# Designing a minibinder against a DUF4878 protein from Prevotella amnii

This site on the DUF4878 domain-containing protein of *Prevotella amnii* mixes aromatic and aliphatic side chains with charged groups and strand backbone. A binder has to cover the greasy surface without stranding polar groups away from water or a partner. Our candidate is a 79-residue minibinder.

Target sequence: MYRHHKTAFFIAALLLTMLTNCGTNNNKASKYEQEAAKKAQYYYEQLLKGHYTYCIKGEFRSQHLPVSYQKQLKLNLEKFSKARFKDQAKIDSITISNTSALTKDSIVNVYLVLHRANKTKDQIIARMIKYKNRWLML

Starting binder: MKVKNADVELTIDGDNITVKVGLPLGFKKKSEEEKEKEKKEIEKILKDLAKKAKDTIPDPEALLIFLSFGARLARLGSR

Here is the predicted structure of the unmutated complex.
């Protein structure tokens, strides 16, 4: 039996959030959660479009990475996406379904729904951190 | 060295690369078997990516960041 303790907390937080509001018209999230959610949506839209420069600059772990490494990262991401994902089910849109603050004002899980062209949906979690007054992917 | 986001945990210790996909979330109609299959598929993609990228990205921190983006892209491109 293997179960990561962080995975269990994650599932519990998701269930609590779904009990309070599971719709796309949830406007009860705090202002900082709404800001985090908009940035998460933006970054994932940029990933989808292949605009990796914005995504790398929006990654918390890359904030102290030299520019030369960031350029290498971009090139490798371009190569990976071309080689691995060119025939995947396309995504028509990305919407925000909910948020859950892990650390008040600083770390937010944003629940995104991927609306694929074949009418299927997937849900992912984008963890966001506020750093130097910007919401970044963590 | 370890990097983690909501979907994946990557550990790099010298030549050893461990990939755990923590929460491949799907909608509730997916069976546990379907969820496990998707998790294994993403883990396979990431392990293959890690093996190939190790030769071209010598800095471990840069490699971990790259693999983190690989996980995000794998989720976007999967199914």
């Amino acid at each position: 039996m293997y179960r990561h303790h962080k995975t269990a907390f994650f599932i519990a937080a998701l269930l609590l959030t779904m009990l309070t509001n599971c719709g796309t018209n949830n406007n009860k999230a705090s202002k900082y959660e709404q800001e985090a959610a908009k940035k998460a949506q933006y970054y994932y839209e940029q990933l989808l479009k292949g605009h990796y420069t914005y995504c790398i600059k929006g990654e918390f772990r890359s904030q102290h990475l030299p520019v030369s490494y960031q350029k290498q990262l971009k090139l490798n991401l371009e190569k990976f996406s071309k080689a691995r994902f060119k025939d995947q089910a396309k995504i028509d849109s990305i919407t925000i379904s909910n948020t859950s603050a892990l650390t008040k004002d600083s770390i937010v899980n944003v629940y995104l729904v991927l609306h694929r062209a074949n009418k299927t949906k997937d849900q992912i979690i984008a963890r966001m951190i506020k750093y130097k007054n910007r919401w970044l992917m963590l | 060295m370890k990097v983690k986001n909501a979907d994946v945990e990557l550990t790099i210790d010298g030549d050893n690369i461990t990939v755990k996909v923590g929460l491949p979330l799907g909608f509730k109609k997916k069976s546990e078997e379907e969820k496990e299959k998707e998790k294994k598929e993403i883990e396979k993609i990431l392990k293959d990516l890690a093996k190939k990228a190790k030769d071209t990205i010598p800095d471990p921190e840069a490699l971990l960041i790259f693999l983190s983006f690989g996980a995000r892209l794998a989720r976007l491109g999967s199914r």

Nobody has measured binding here, and every structure and outcome comes from computational prediction. Each mutant is compared with the parent, meaning the best design so far, and its mutations are carried forward only if it does better.

## The first strand, the loops and helix 2

The first mutant is K4E, and its predicted binding is on par with the parent's. Binder Lys4, in strand 1, hydrogen-bonds to target Arg61 through its backbone. Glutamate keeps that bond, which probably explains why reversing the charge matters so little.

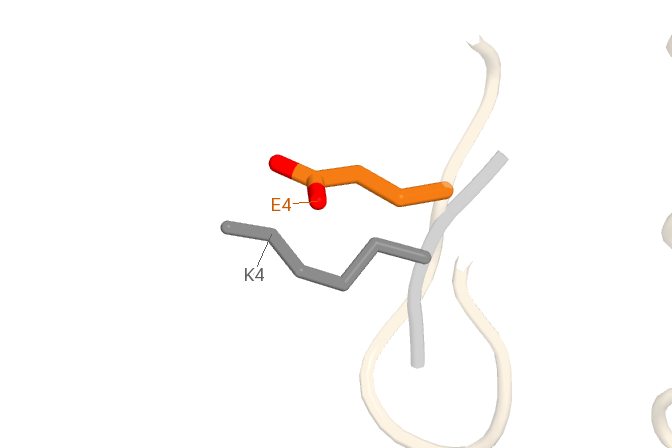
K4E, with the old binder laid onto the new pose, shows the old side chain in gray and the new in orange; target residues, blue in close-ups, are too distant to appear. These views use one predicted model apiece and draw its polar contacts as dashes; the text counts only contacts that most of the models share.

Under A6P/L23E/R72M, predicted affinity goes down. Binder Arg72, in helix 2, lies against target Tyr44, Leu47 and Met137 and pairs with Glu59, although it also sits near the like charge of target Arg61. Methionine keeps only Tyr44 and Leu47, and binder Phe66 loses target Leu73. The missing salt bridge could be responsible, but so could the two loop mutations, which make little or no target contact yet might disturb the fold.

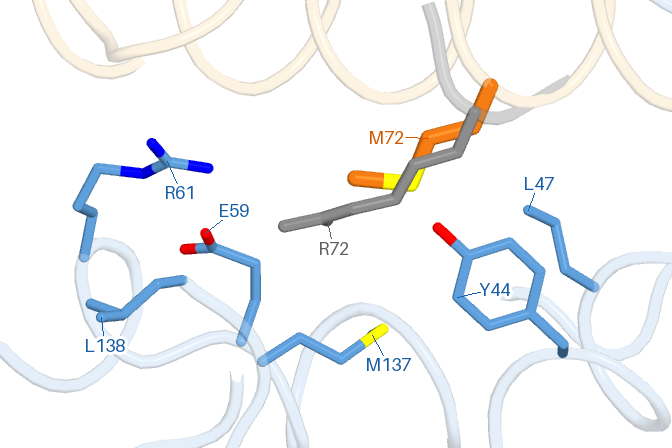
R72M is shown with target Tyr44, Leu47, Glu59, Arg61 and Met137.

With L25Y, binding is expected to stay level with the parent. Leu25, in a binder loop, only grazes target Ile125, and tyrosine finds no lasting contact, so little seems to be lost or gained.

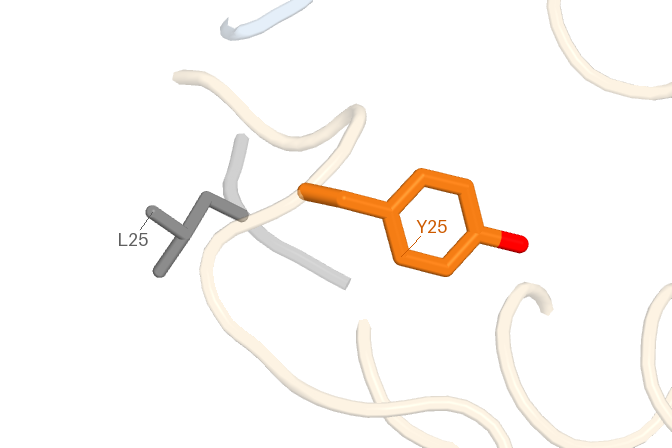
L25Y is shown with the old binder laid onto the new pose and no target residue near enough to draw.

Where K28S/R72K/G77A is made, predicted affinity climbs, and this mutant becomes the parent. At the end of helix 2, Ala77 rests on target Phe85 and Gln88, which glycine hardly reaches. Lys72 retains target Tyr44 and Leu47, giving up Met137 and the Glu59 salt bridge but also escaping Arg61. Loop position 28 has no steady contact either way. Elsewhere, binder Ile65 gains target Glu59 and binder Phe69 loses target Leu47. Alanine's added packing and preference for helices offer a plausible explanation, though no mutation is tested alone.

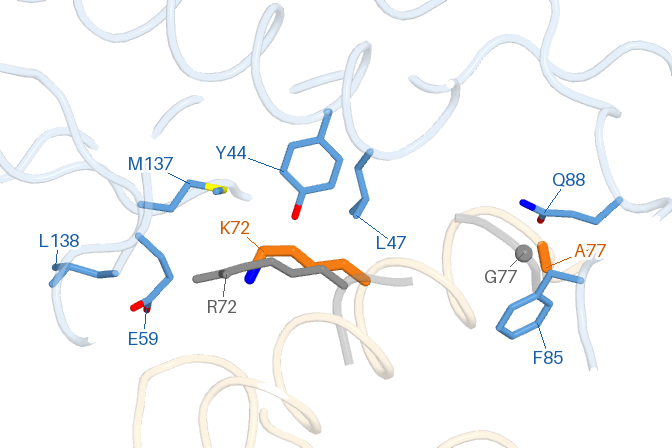
R72K/G77A is shown with target Tyr44, Leu47, Glu59, Phe85 and Gln88.

## The hydrophobic face of the helices

Predicted binding after L49I/L76I/A77L is unchanged. Ile49, in helix 1, still meets target Phe80, and Leu77 keeps alanine's partners. Binder Ile76 holds target Tyr44, Leu47, Leu48 and Leu114 but drops Ile91, while binder Ser78 loses its backbone bond to target Arg116. These positions appear to accept some reshaping when they stay hydrophobic.

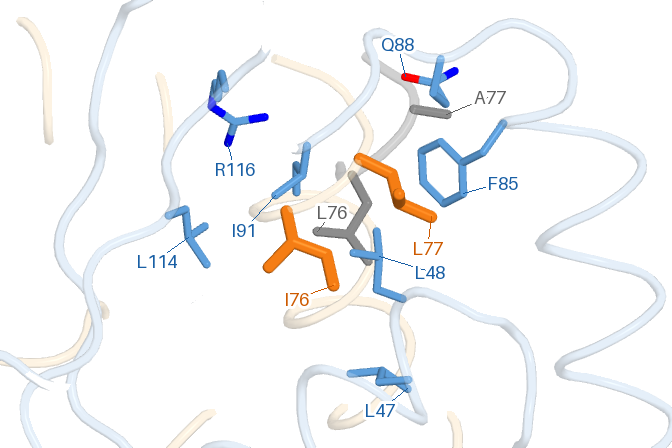
L76I/A77L is shown with target Leu47, Leu48, Phe85, Gln88, Ile91 and Leu114.

For A53P/F69Y/L76R, the prediction is far worse binding. The mutant cannot be placed reliably, so we must reason from the parent. Arg76 would bring a charge into the hydrophobic cluster around binder Leu76. Tyr69 would add a hydroxyl where phenylalanine meets target Cys55, Ile56, Glu59, Leu77 and Met137, and Pro53 could kink helix 1. Any of these might contribute.

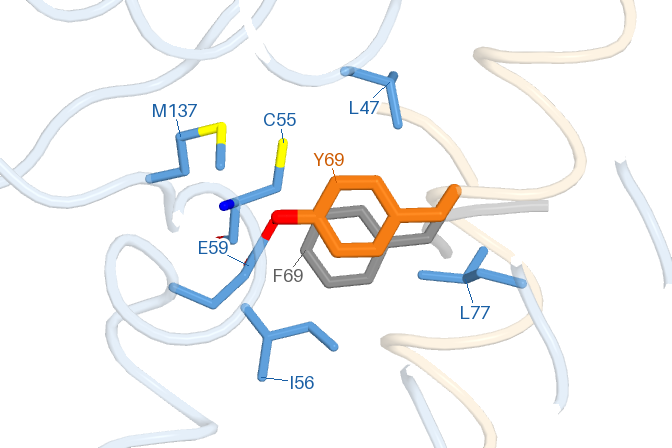
F69Y is shown with target Cys55, Ile56, Glu59, Leu77 and Met137.

## Around the target's arginines

The L25I/E61L/K72L mutant is predicted to bind more weakly than the parent. Binder Glu61, in helix 2, forms a salt bridge with target Arg61. Leucine cannot, and binder Leu64 loses that arginine too. Leu72 keeps lysine's partners and adds target Ile124, while Ile25 remains marginal and binder Phe27 loses a backbone bond to target Gln123. The lost polar contacts may outweigh the extra packing.

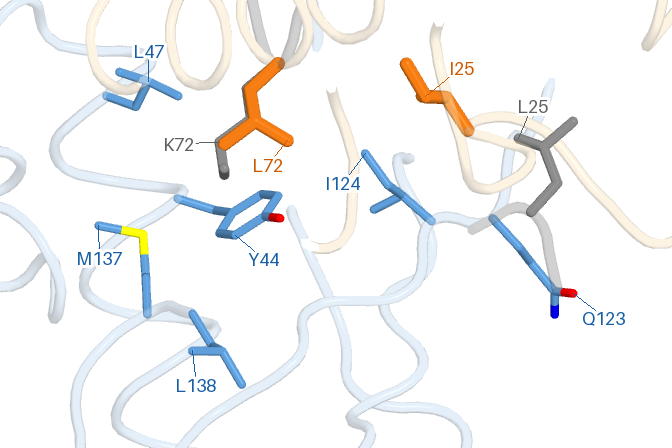
L25I/K72L is shown with target Tyr44, Leu47, Gln123 and Ile124.

Under K52E, computed affinity holds steady. Lys52, in helix 1, has no regular partner, whereas glutamate pairs with target Arg84, and binder Phe69 regains target Leu47. However, binder Phe27, Lys30 and Ile65 lose interactions with target Gln123, Asp122 and Ser62, respectively. Gains and losses may cancel, so a new salt bridge is best judged alongside the whole interface.

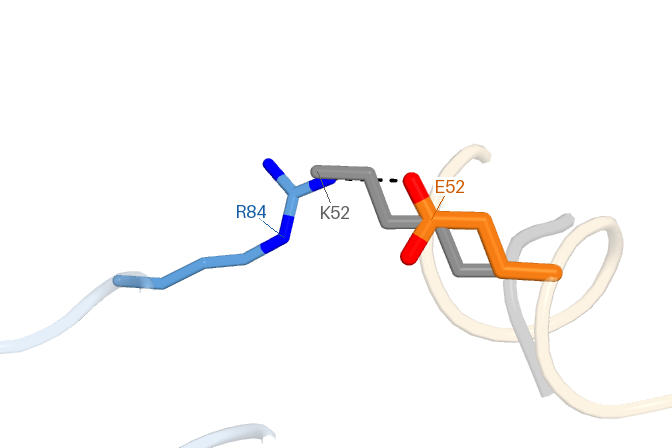
K52E is shown with target Arg84.

With I65K, binding is expected to decrease sharply. Ile65, in helix 2, nestles among target Glu59, Arg61, Ser62, Leu65 and Leu73, of which lysine retains only Arg61 and Leu65. Hydrogen bonds from binder Lys4, Phe27 and Thr56 disappear as well. This single mutation probably costs both hydrophobic packing and the penalty of placing a positive charge beside an arginine.

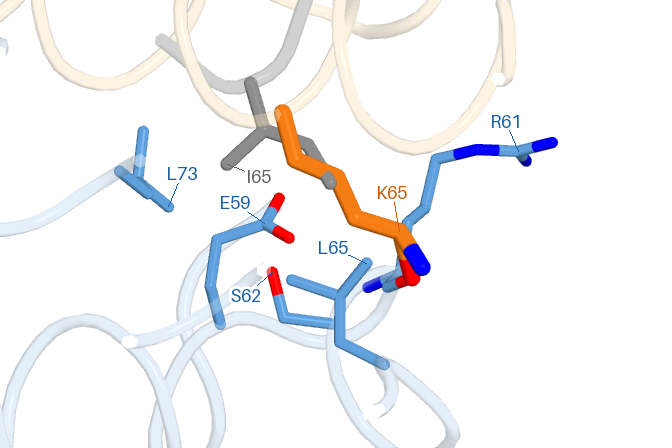
I65K is shown with target Glu59, Arg61, Ser62, Leu65 and Leu73.

## The helices and their flanking loops

Where P24T/G26D/L73M is made, predicted affinity falls steeply, and no dependable pose emerges. In the parent, loop residue Pro24 rests on target Ile125, Gly26 skims the same strand, and Leu73 in helix 2 contacts target Leu47, Tyr52, Phe80 and Phe85. Replacing proline and glycine may reshape the loop, and flexible methionine may fit the aromatic patch less well. We cannot separate these effects.

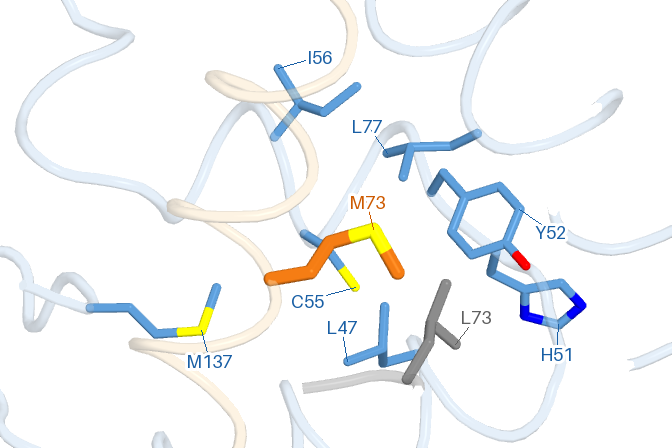
L73M, laid onto the parent's pose, is shown with target Leu47, Tyr52, Cys55, Ile56 and Leu77.

Predicted binding after L49M/I57K/E61K is greatly reduced, and the binder docks differently. Met49 leaves target Phe80. Loop position 57 trades packing on target Asn76 for a salt bridge with Asp122, and Lys61 abandons target Arg61 for Tyr44 and the backbone of Ile125. Repulsion from Arg61 may help dislodge the binder, and the new contacts evidently do not compensate.

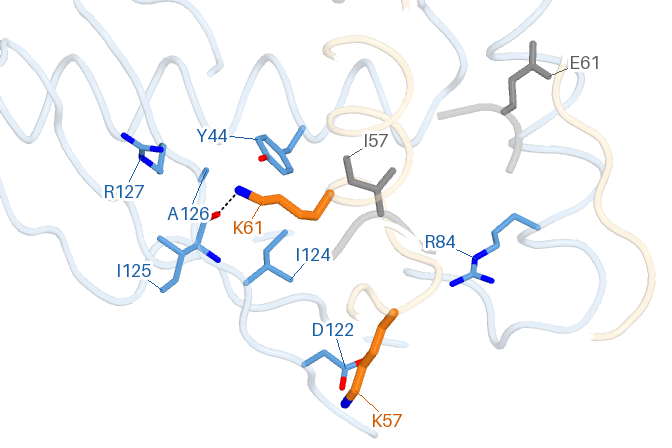
I57K/E61K, with the old binder laid onto the new pose, is shown with target Tyr44, Asp122 and Ile125.

For K30H/F69G/S78Y, the prediction is no real difference. Loop residue His30 hydrogen-bonds to target Asp122 in place of a salt bridge, and Tyr78 keeps the backbone bond to target Arg116. Gly69 surrenders nearly all of phenylalanine's packing. Elsewhere, binder Asn5 and Ala62 gain contacts, while binder Thr56, Ile57 and Asp59 lose some. The contacts do not clearly explain why removing so large a ring is tolerated.

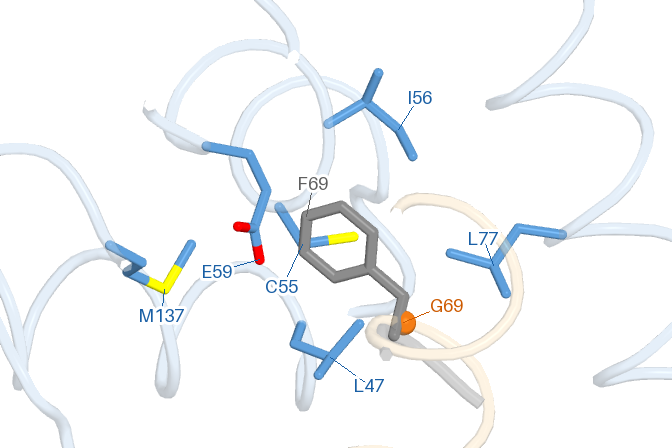
F69G is shown with target Cys55, Ile56, Glu59, Leu77 and Met137.

The I65F mutant is predicted to bind far more weakly than the parent. Phenylalanine touches the same target residues as isoleucine, yet binder Lys4, Glu61 and Leu64 each lose an interaction with target Arg61. The ring may displace that arginine. Together with I65K, this suggests that position 65 needs a particular size and shape as well as hydrophobicity.

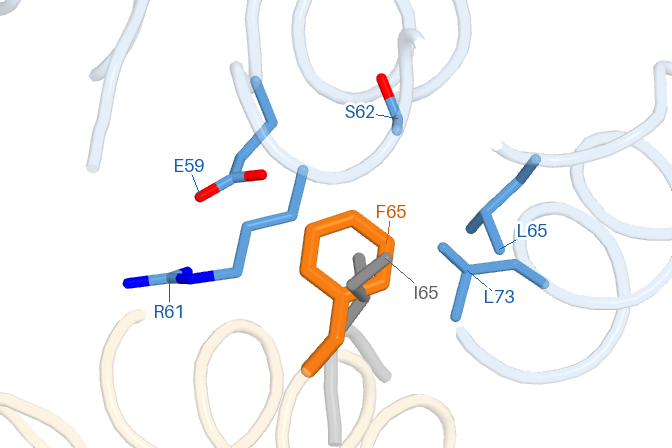
I65F is shown with target Glu59, Arg61, Ser62, Leu65 and Leu73.

## The target's strand and the rim of the site

Under K29E/A53S/G70A, predicted affinity goes up, making this the new parent. Loop residue Lys29 has no stable partner, but glutamate hydrogen-bonds to the backbone of target Lys121. Ala70, in helix 2, settles against target Phe80, which glycine only brushes. Ser53, like alanine, scarcely reaches target Asn76. Either new contact could help, as could a steadier helix.

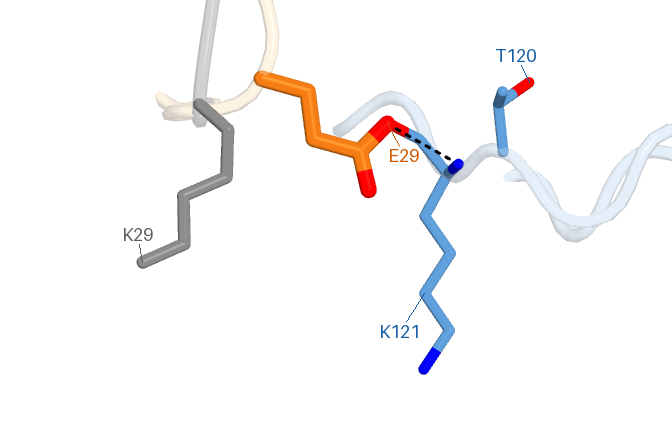
K29E is shown with target Thr120 and Lys121.

With L25M, binding is expected to increase, and the mutation joins the parent. Methionine lightly touches target Gln123, Ile124 and Ile125, where leucine grazes only Ile125. Binder Pro24 gains a backbone-to-backbone hydrogen bond with target Ile125 and binder Arg75 gains target Ile124, although binder Leu76 loses target Ile91. An unbranched, flexible side chain may let the loop lie against the strand more closely than leucine, isoleucine or tyrosine does.

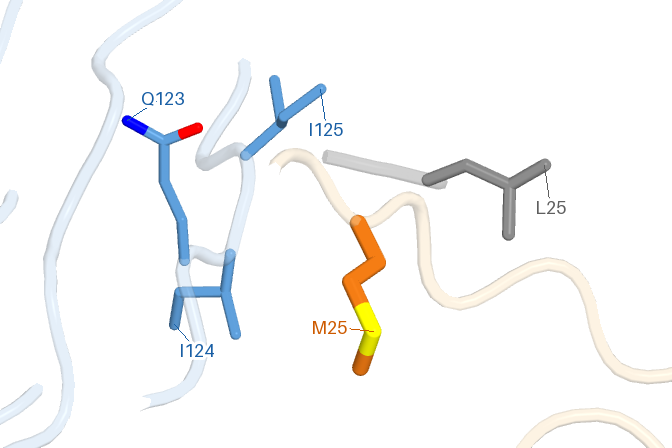
L25M is shown with target Gln123, Ile124 and Ile125.

Where K4Q is made, predicted affinity is preserved. Glutamine keeps the backbone bond from strand 1 to target Arg61, as glutamate does, again suggesting that this side chain contributes little.

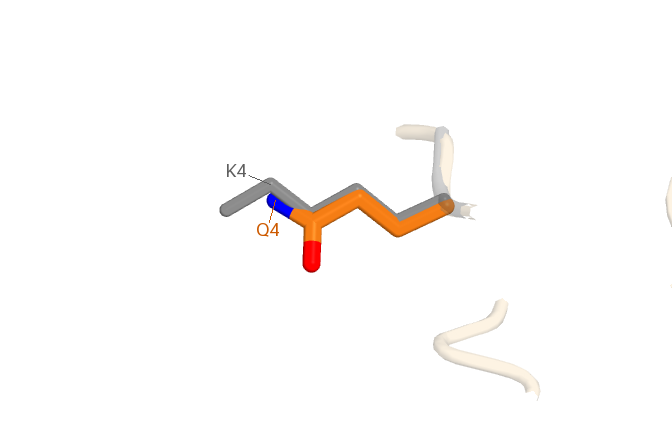
K4Q is shown with no target residue near enough to draw.

Predicted binding after I45V is unchanged, so the parent stands. In helix 1, the shorter valine keeps target Phe80 but no longer reaches Arg84, and binder Lys30 loses its salt bridge with target Asp122. Neither lost contact seems essential.

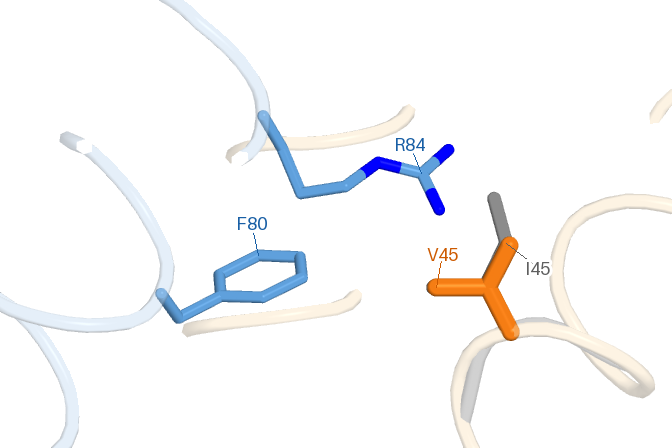
I45V is shown with target Phe80 and Arg84.

## The whole interface

The best design carries L25M/K28S/K29E/A53S/G70A/R72K/G77A. It has a confidently modelled interface and is predicted to bind far better than the starting binder.

Final binder: MKVKNADVELTIDGDNITVKVGLPMGFSEKSEEEKEKEKKEIEKILKDLAKKSKDTIPDPEALLIFLSFAAKLARLASR

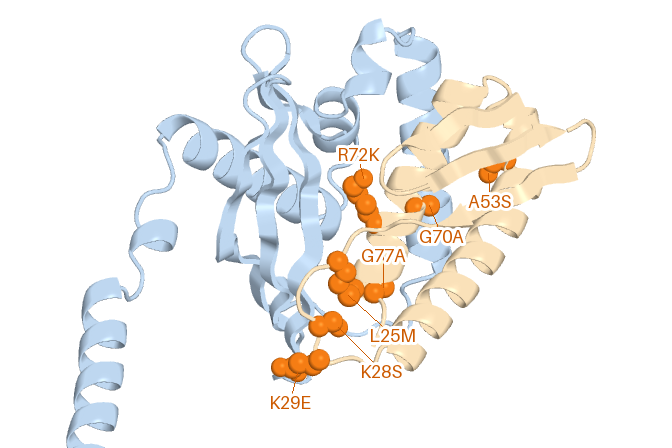
The final complex shows the target in pale blue, the binder in pale orange and side chains that differ from the start as orange spheres.

The predictions favor a closely fitted hydrophobic face on binder helix 2. Ile65 has the clearest support, since both lysine and phenylalanine are very costly there. Binder Leu73 and an aliphatic residue at 76 cover the patch around target Leu47, and alanines at 70 and 77 reach target Phe80 and Phe85. Lysine is the favored choice at 72, though the evidence for all these positions except 65 comes from combined mutations. Binder Phe69 packs widely but is replaceable in at least one context.

Around that helix, the predictions favor binder Glu61 opposite target Arg61, and a loop with Pro24, Met25, Gly26 and Glu29 running along the target strand from Lys121 to Ile125. Binder position 4 works through its backbone and accepts several polar side chains. The predictions argue against charge or aromatic bulk at binder position 65 and, less directly, against a charge at 76, proline within helix 1, loss of the acid at 61, and replacement of the loop's proline and glycine.